Interviewer: The target is the small ribosomal subunit protein uS11, from candidate phyla bacteria: MARTAKRTLASGTLFIQATYNNTMVTLADKEGNTVAWSSSGALGFSGAKKGTPFAAAKVGELLGEKAAMMGVKEVDVVIRGVGSGRESALRGFAGKGIEVTRIADDTPVPHNGPRPPKPRRI

The starting design is a 90-residue minibinder: SLKEEIEEVMLKAMKKFGISEEKGKEALKSKEAAMKVIKKLEKLAEKEKDPDEREKMNGLADALENYQQGGKMSEPYMKPFLNTLKQIAQ

Predicted starting complex, target first:
């Protein structure tokens, strides 16, 4: 389980990795040190349920609770992966009242991925 | 490199939970081998009575599954990922 912190952290970075199979969320300080983490498997979801928006929301909510207990006022968010829990985890976290200052997508996919073909004159 | 450190710590964590070094190395290279290790970790976690260790086992299974997604991680993501894996391996 994520380490329960008694330390104070005013701002941090929230890392959300949402795959089709699970969602893992990590809260880090600005130096990259992990202050809390969890995942859908770590919360006890199993099988196909680990990749659901519901499980992702619960992971996000847990990390939001931990961040609020530490006094976190704002986070930058880095999202990685294409799973259905991307928004749900972020919404669950943000529902605890912590400001999201920016969101970056670090998903390693081509820009013209699975879109329908378009006129390609360039 | 951080990627090499991540793999080293993942192997250490898998070994801590009883996964042979050979199976661990295969899991880092192949999605099929990784799925077998993921299932084993989940089964071991069901038997684990210590809730912190159970969560670490399930977290490692999720981390391995996510690692097999491939692609390069940015440095801001790699460091928290590595530090979380270090916590799991201890």
């Amino acid at each position: 389980m994520a380490r329960t912190a008694k330390r104070t952290l005013a701002s941090g970075t929230l890392f959300i990795q949402a795959t089709y199979n699970n969602t893992m969320v990590t809260l880090a300080d600005k130096e990259g040190n992990t202050v809390a983490w969890s995942s859908s498997g770590a919360l006890g979801f199993s099988g196909a349920k680990k990749g659901t928006p519901f499980a992702a929301a619960k992971v996000g909510e847990l990390l939001g609770e931990k961040a609020a207990m530490m006094g976190v006022k704002e986070v930058d968010v880095v999202i990685r992966g294409v799973g259905s829990g991307r928004e749900s985890a972020l919404r669950g976290f943000a529902g605890k009242g912590i400001e999201v200052t920016r969101i970056a997508d670090d998903t390693p996919v081509p820009h013209n991925g699975p879109r329908p073909p378009k006129p390609r004159r360039i | 490199s951080l990627k090499e450190e991540i793999e080293e710590v993942m192997l250490k964590a898998m070994k801590k939970f009883g996964i042979s070094e050979e199976k661990g190395k295969e899991a880092l290279k192949s999605k099929e081998a990784a799925m077998k290790v993921i299932k084993k970790l989940e089964k071991l976690a069901e038997k684990e009575k210590d809730p912190d260790e159970r969560e670490k086992m399930n977290g490692l299974a999720d981390a391995l599954e996510n690692y097999q997604q491939g692609g390069k991680m940015s440095e801001p993501y790699m460091k928290p990922f590595l530090n979380t894996l270090k916590q799991i391996a201890q």

Where do they meet?

Designer: Mostly along binder helices 4 and 5. Helix 4 faces a polar patch around target Asn21, Asn22 and Lys50, while helix 5 lies across strands bearing target Phe15 and Trp37. All structures and outcomes here are computed predictions, with no binding measured.

Interviewer: In helix 4, Glu65 hydrogen-bonds to target Asn21 and Asn22 and forms a salt bridge with Lys50. How would E65D change the interaction?

Designer: It is predicted to strengthen it, so this mutant becomes the parent sequence for further replacements. The shorter aspartate keeps only Asn21, and binder Gln69 leaves target Thr19. These contacts don't explain the gain.

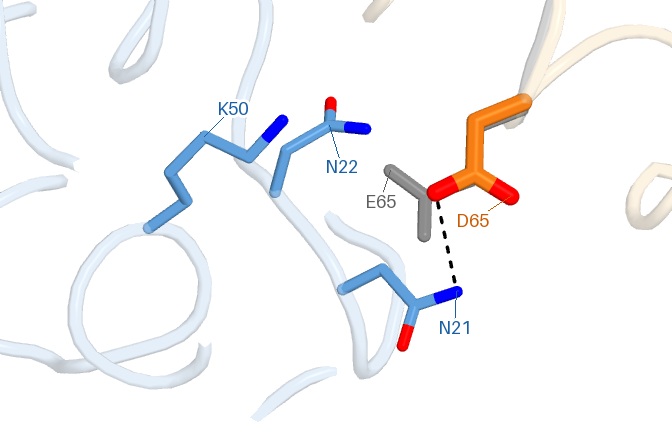
E65D beside target Asn21, Asn22 and Lys50, with the old side chain gray, the new one orange and target residues blue. Only one of the repeated predictions is pictured each time, with dashes for its possible hydrogen bonds; the text follows the consensus of the predictions, so the two can differ.

Interviewer: Binder Asn58 rests against target Gly41, and binder Gln87 hydrogen-bonds to the backbone of target Thr34. Tell me plainly whether N58T with Q87D helps or harms binding.

Designer: It harms predicted binding, so the parent sequence stays. Thr58 still meets Gly41, Asp87 bonds to target Trp37 instead, and binder Thr84 loses its backbone bond to Thr34. Loosening the hold on Thr34 may be the cost.

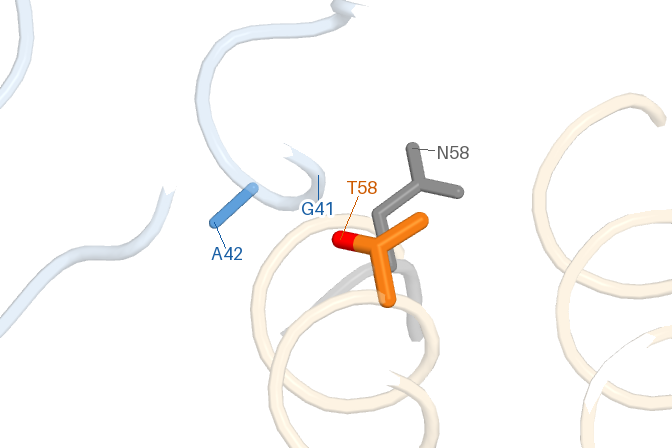
N58T with target Gly41 and Ala42.

Interviewer: In helix 5, Pro76 grazes target Phe15, and Gln87 holds target Thr34. Describe how the P76I, Q87Y mutant binds compared with the parent sequence.

Designer: More weakly, in the model. Ile76 reaches target Val78, and Tyr87 trades Thr34 for target Trp37. The added packing apparently doesn't repay what is lost, though neither replacement can be blamed alone.

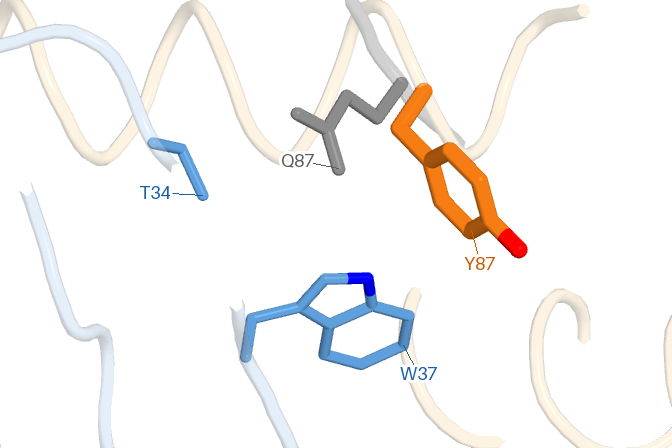
Q87Y with target Thr34 and Trp37.

Interviewer: Gly70, ending helix 4, bonds through its backbone to target Arg80. Will G70L let the binder engage more strongly?

Designer: No, predicted binding is about as strong, and glycine stays. Leucine keeps that bond and nestles against target Gln17, Thr19 and Arg80, but binder Tyr77 loses its Arg80 contact. The effects may cancel.

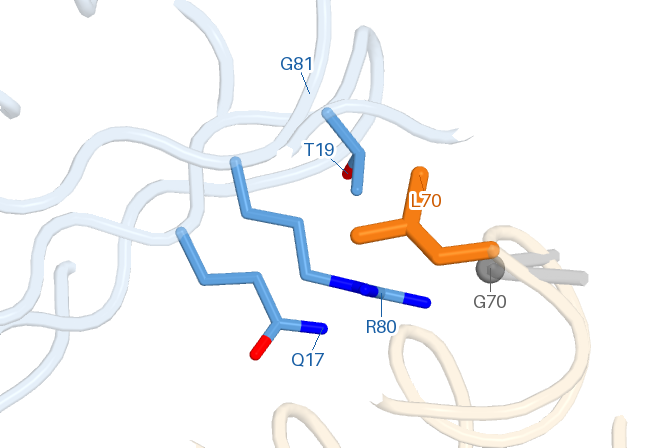
G70L with target Gln17, Thr19 and Arg80.

Interviewer: Thr84, in helix 5, hydrogen-bonds to target Thr26 and Thr34 and touches Trp37. How would T84R change the interaction?

Designer: It is predicted to weaken it greatly. Arginine lies against target Met24 and Trp37 and keeps the Thr26 bond, but loses Thr34. Its charge probably sits poorly between those hydrophobic side chains.

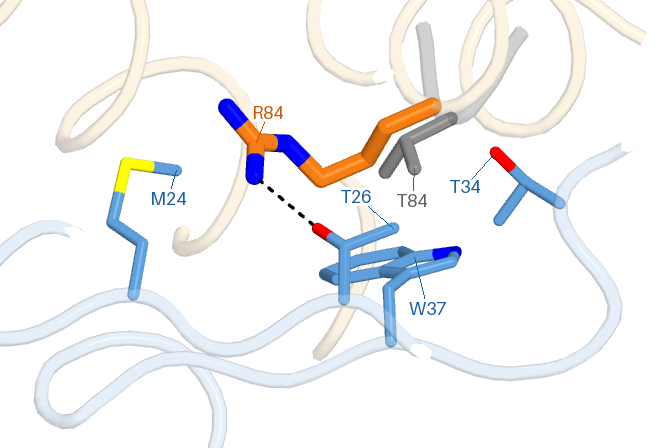
T84R with target Met24, Thr26, Thr34 and Trp37.

Interviewer: Take that same threonine, with the same contacts. Does T84M help or harm?

Designer: It helps predicted binding and joins the parent sequence. Methionine also meets target Met24 and Trp37, while giving up threonine's hydrogen bonds. Since arginine reaches the same pair, this patch seems to prefer an uncharged, greasy partner.

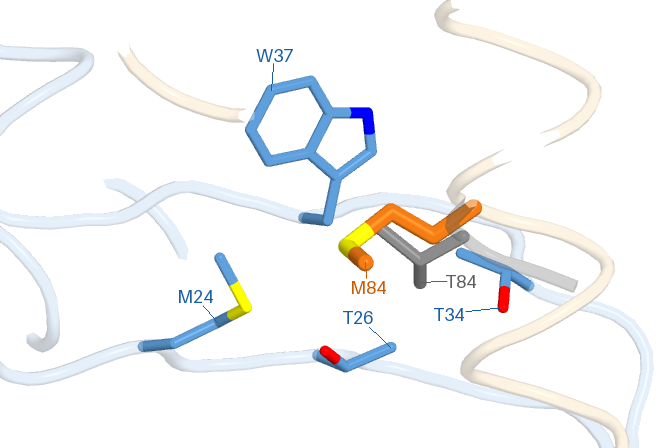
T84M with target Met24, Thr26, Thr34 and Trp37.

Interviewer: Binder Pro51 has no lasting target contact, and binder Tyr77 leans on target Phe15. How does the P51A, Y77M mutant compare with the parent sequence?

Designer: It is expected to bind more weakly. Ala51 remains out of contact, while Met77 touches target Phe15, Val78, Arg80 and Asp106, and binder Pro76 slips off Phe15. Losing the aromatic ring may matter, but so might losing the proline.

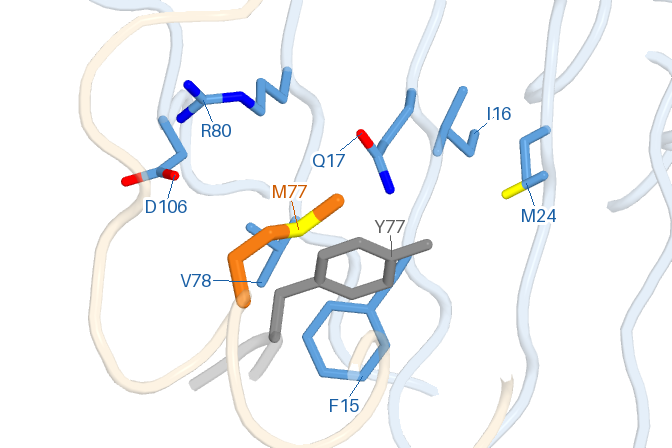
Y77M with target Phe15, Val78, Arg80 and Asp106.

Interviewer: Asp62, in helix 4, bonds to target Ser39 and the Gly41 backbone and pairs with Lys50. In the binder's loop, the Lys72 backbone bonds to target Arg80. Will D62E with K72Q make it engage more strongly?

Designer: No, far less strongly, by prediction. Gln72 preserves the backbone bond. Glu62 keeps its hydrogen bonds and adds target Ser40, but loses the Lys50 salt bridge. The extra carbon plausibly misplaces the charge, although D62E isn't tested alone.

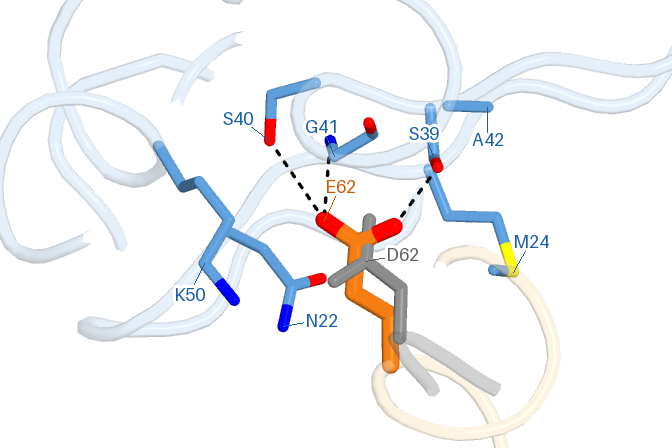
D62E with target Asn22, Ser39, Ser40, Gly41 and Lys50.

Interviewer: Back in helix 4, Asn58 rests on target Gly41. How would N58G change the interaction?

Designer: The model suggests it wouldn't, so asparagine stays. Glycine only brushes target Ser39, Gly41 and Ala42, which implies that the asparagine side chain contributes little.

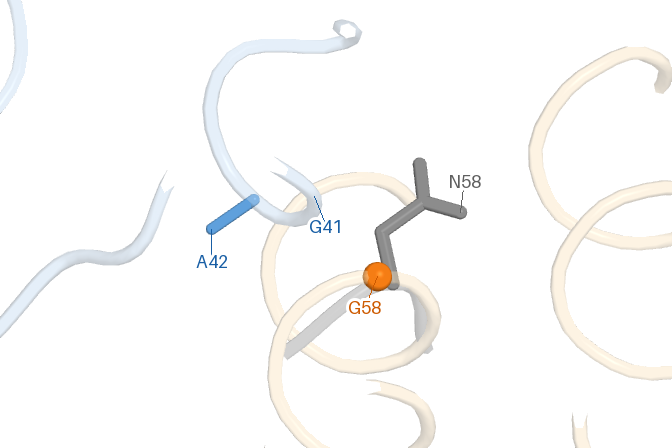
N58G with target Gly41 and Ala42.

Interviewer: Binder Glu55 touches target Ala42, and binder Pro76 touches target Phe15. Plainly, does E55I with P76E help or harm?

Designer: It helps computed binding, and both enter the parent sequence. Ile55 settles against target Trp37, Glu76 keeps Phe15, and binder Gly70 and Tyr77 regain target Arg80. Covering the tryptophan with a hydrophobic group could help, as could an acid near the target's arginines, but the credit can't be divided.

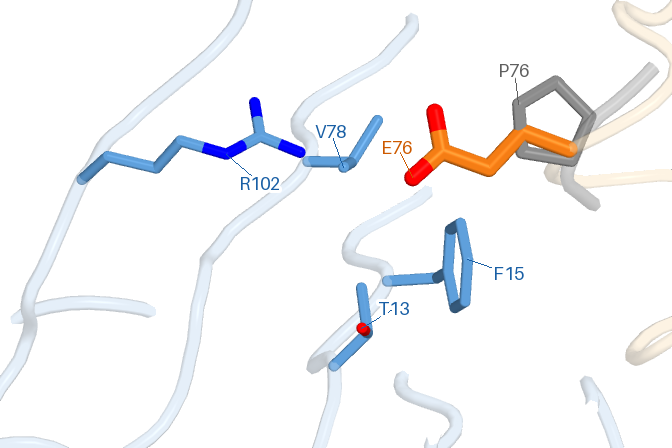
P76E with target Thr13, Phe15, Val78 and Arg102.

Interviewer: Binder Lys72 holds target Arg80 through its backbone. Describe how the K72P mutant binds.

Designer: About as the parent sequence does, in the prediction, and it isn't kept. Proline makes the same bond, so the backbone probably matters more here than the side chain.

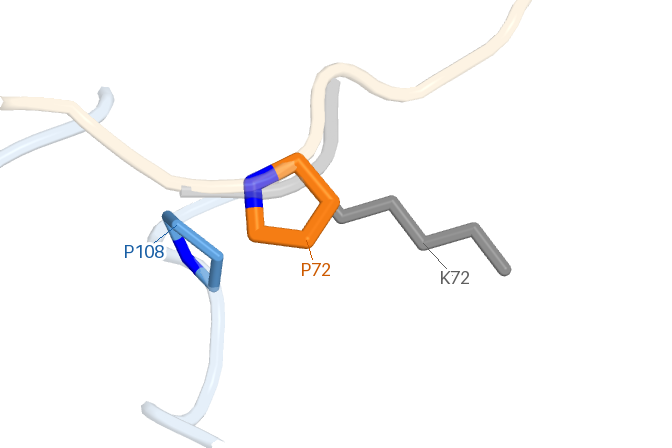
K72P with target Pro108.

Interviewer: Binder Glu76 now lies against target Phe15. Will E76V give stronger engagement?

Designer: No, it is modelled as weaker. Valine still touches Phe15, but binder Pro80 loses target Ala28 and Gly32. A branched side chain may shift helix 5, or the acid may be missed near target Arg102, though no salt bridge is seen there.

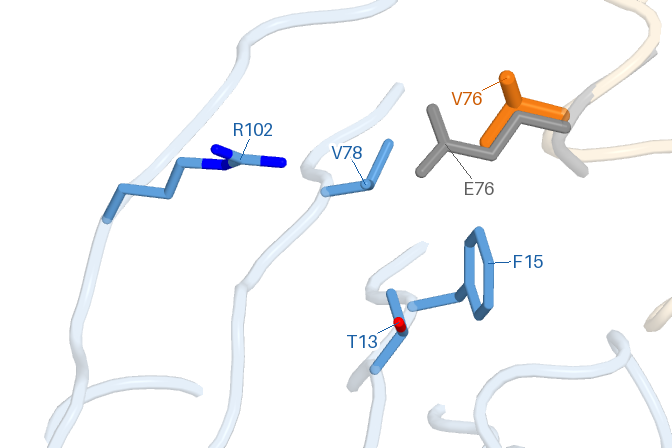
E76V with target Thr13, Phe15, Val78 and Arg102.

Interviewer: Glu42, in helix 3, forms a salt bridge with target Lys50, and binder Asp65 bonds to target Asn21. How would E42Y with D65E change things?

Designer: It would weaken the predicted interaction. Tyr42 hydrogen-bonds to Lys50 without a charge pair, while Glu65 regains target Asn22 and Lys50. Undoing the earlier favorable replacement likely hurts, and removing the acid at 42 may too.

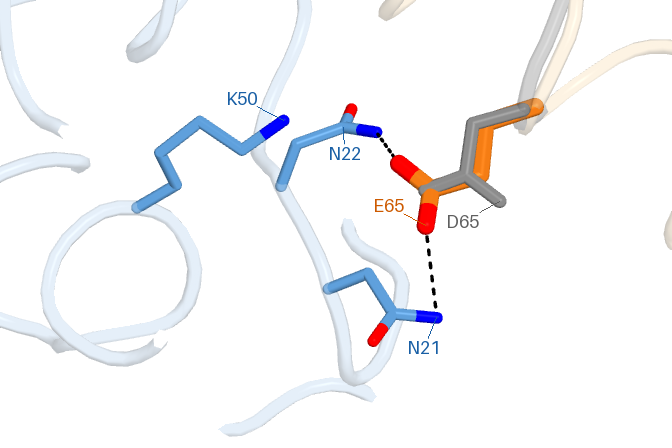
D65E with target Asn21, Asn22 and Lys50.

Interviewer: Binder Ile55 covers target Trp37, with Asp65 again on target Asn21. Tell me whether I55V with D65R helps or harms.

Designer: It harms modelled binding. Val55 retains Trp37. Arg65 touches Asn21 without the hydrogen bond and brings positive charge close to target Lys50, while binder Asn66 loses its bond to target Thr19. Repulsion is a reasonable suspect, though the smaller valine could contribute.

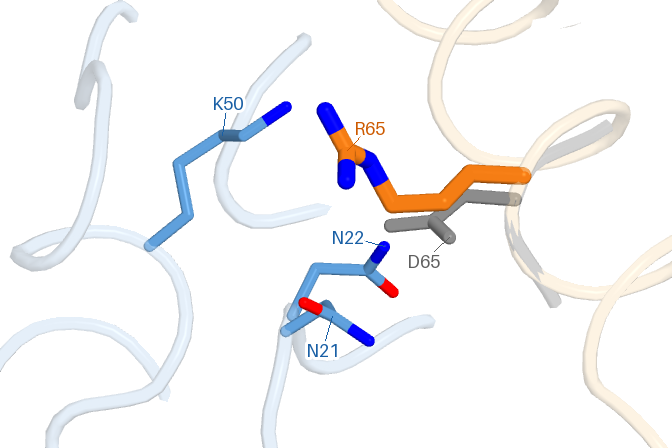
D65R with target Asn21, Asn22 and Lys50.

Interviewer: Binder Tyr77 contacts target Phe15 and Arg80 and hydrogen-bonds to Gln17. Binder Lys79 bonds to the backbone of target Glu31 and touches Gly32. How does the Y77Q, K79H mutant compare?

Designer: It is predicted to bind more weakly than the parent sequence. Gln77 keeps Phe15 and Arg80 but loses Gln17, His79 only skims Gly32, and binder Pro80 lifts from target Ala28 and Gly32. Together, the replacements seem to loosen helix 5.

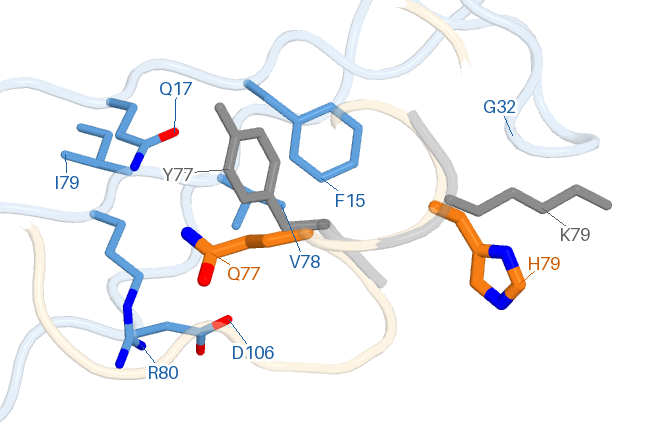
Y77Q and K79H with target Phe15, Gln17, Gly32 and Arg80.

Interviewer: Ala63, in helix 4, scarcely reaches target Met24. Will A63I let the binder engage more strongly?

Designer: No, about as strongly in the model, so alanine stays. Isoleucine makes fuller contact with Met24, but binder Tyr77 loses its bond to target Gln17 and its contact with Arg80, perhaps offsetting the gain.

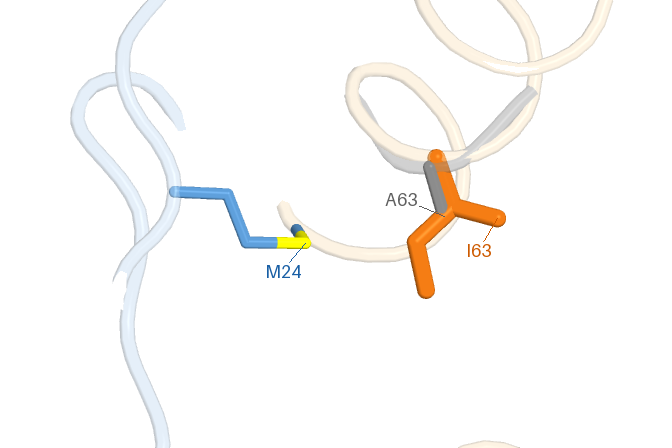
A63I with target Met24.

Interviewer: Which design comes out best overall?

Designer: The one carrying E55I, E65D, P76E and T84M. It is predicted to bind far better than the start, with a confidently modelled interface: SLKEEIEEVMLKAMKKFGISEEKGKEALKSKEAAMKVIKKLEKLAEKEKDPDERIKMNGLADALDNYQQGGKMSEEYMKPFLNMLKQIAQ

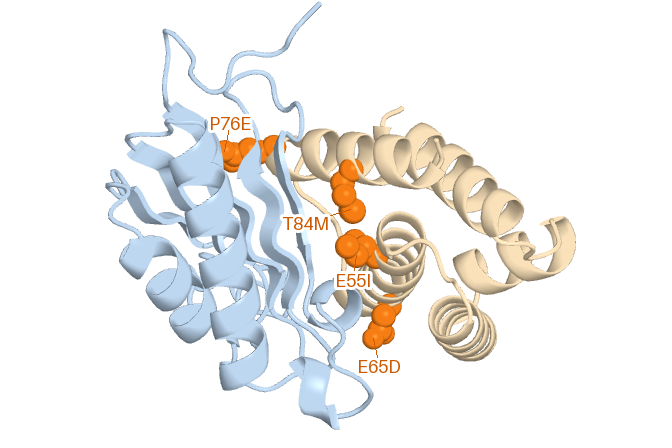
The final complex, with the target pale blue, the binder pale orange and side chains that differ from the start as orange spheres.

Interviewer: What does this target want from a binder?

Designer: The predictions favor acids around target Lys50 and Asn21: glutamate at binder position 42 and short aspartates at 62 and 65. Around target Met24 and Trp37 they favor hydrophobic side chains, most clearly Met84, alongside Ile55 and Ile88. Over target Phe15 they favor keeping binder Glu76, Tyr77 and Pro80, with Gln87 holding target Thr34 and the loop backbone holding target Arg80. Single replacements support the choices at 65, 76 and 84, while the rest depend on paired replacements or contacts alone.

They argue against arginine at 84, valine at 76 and probably positive charge near target Lys50. Extra bulk at 63 or 70 adds contacts without improving predicted binding.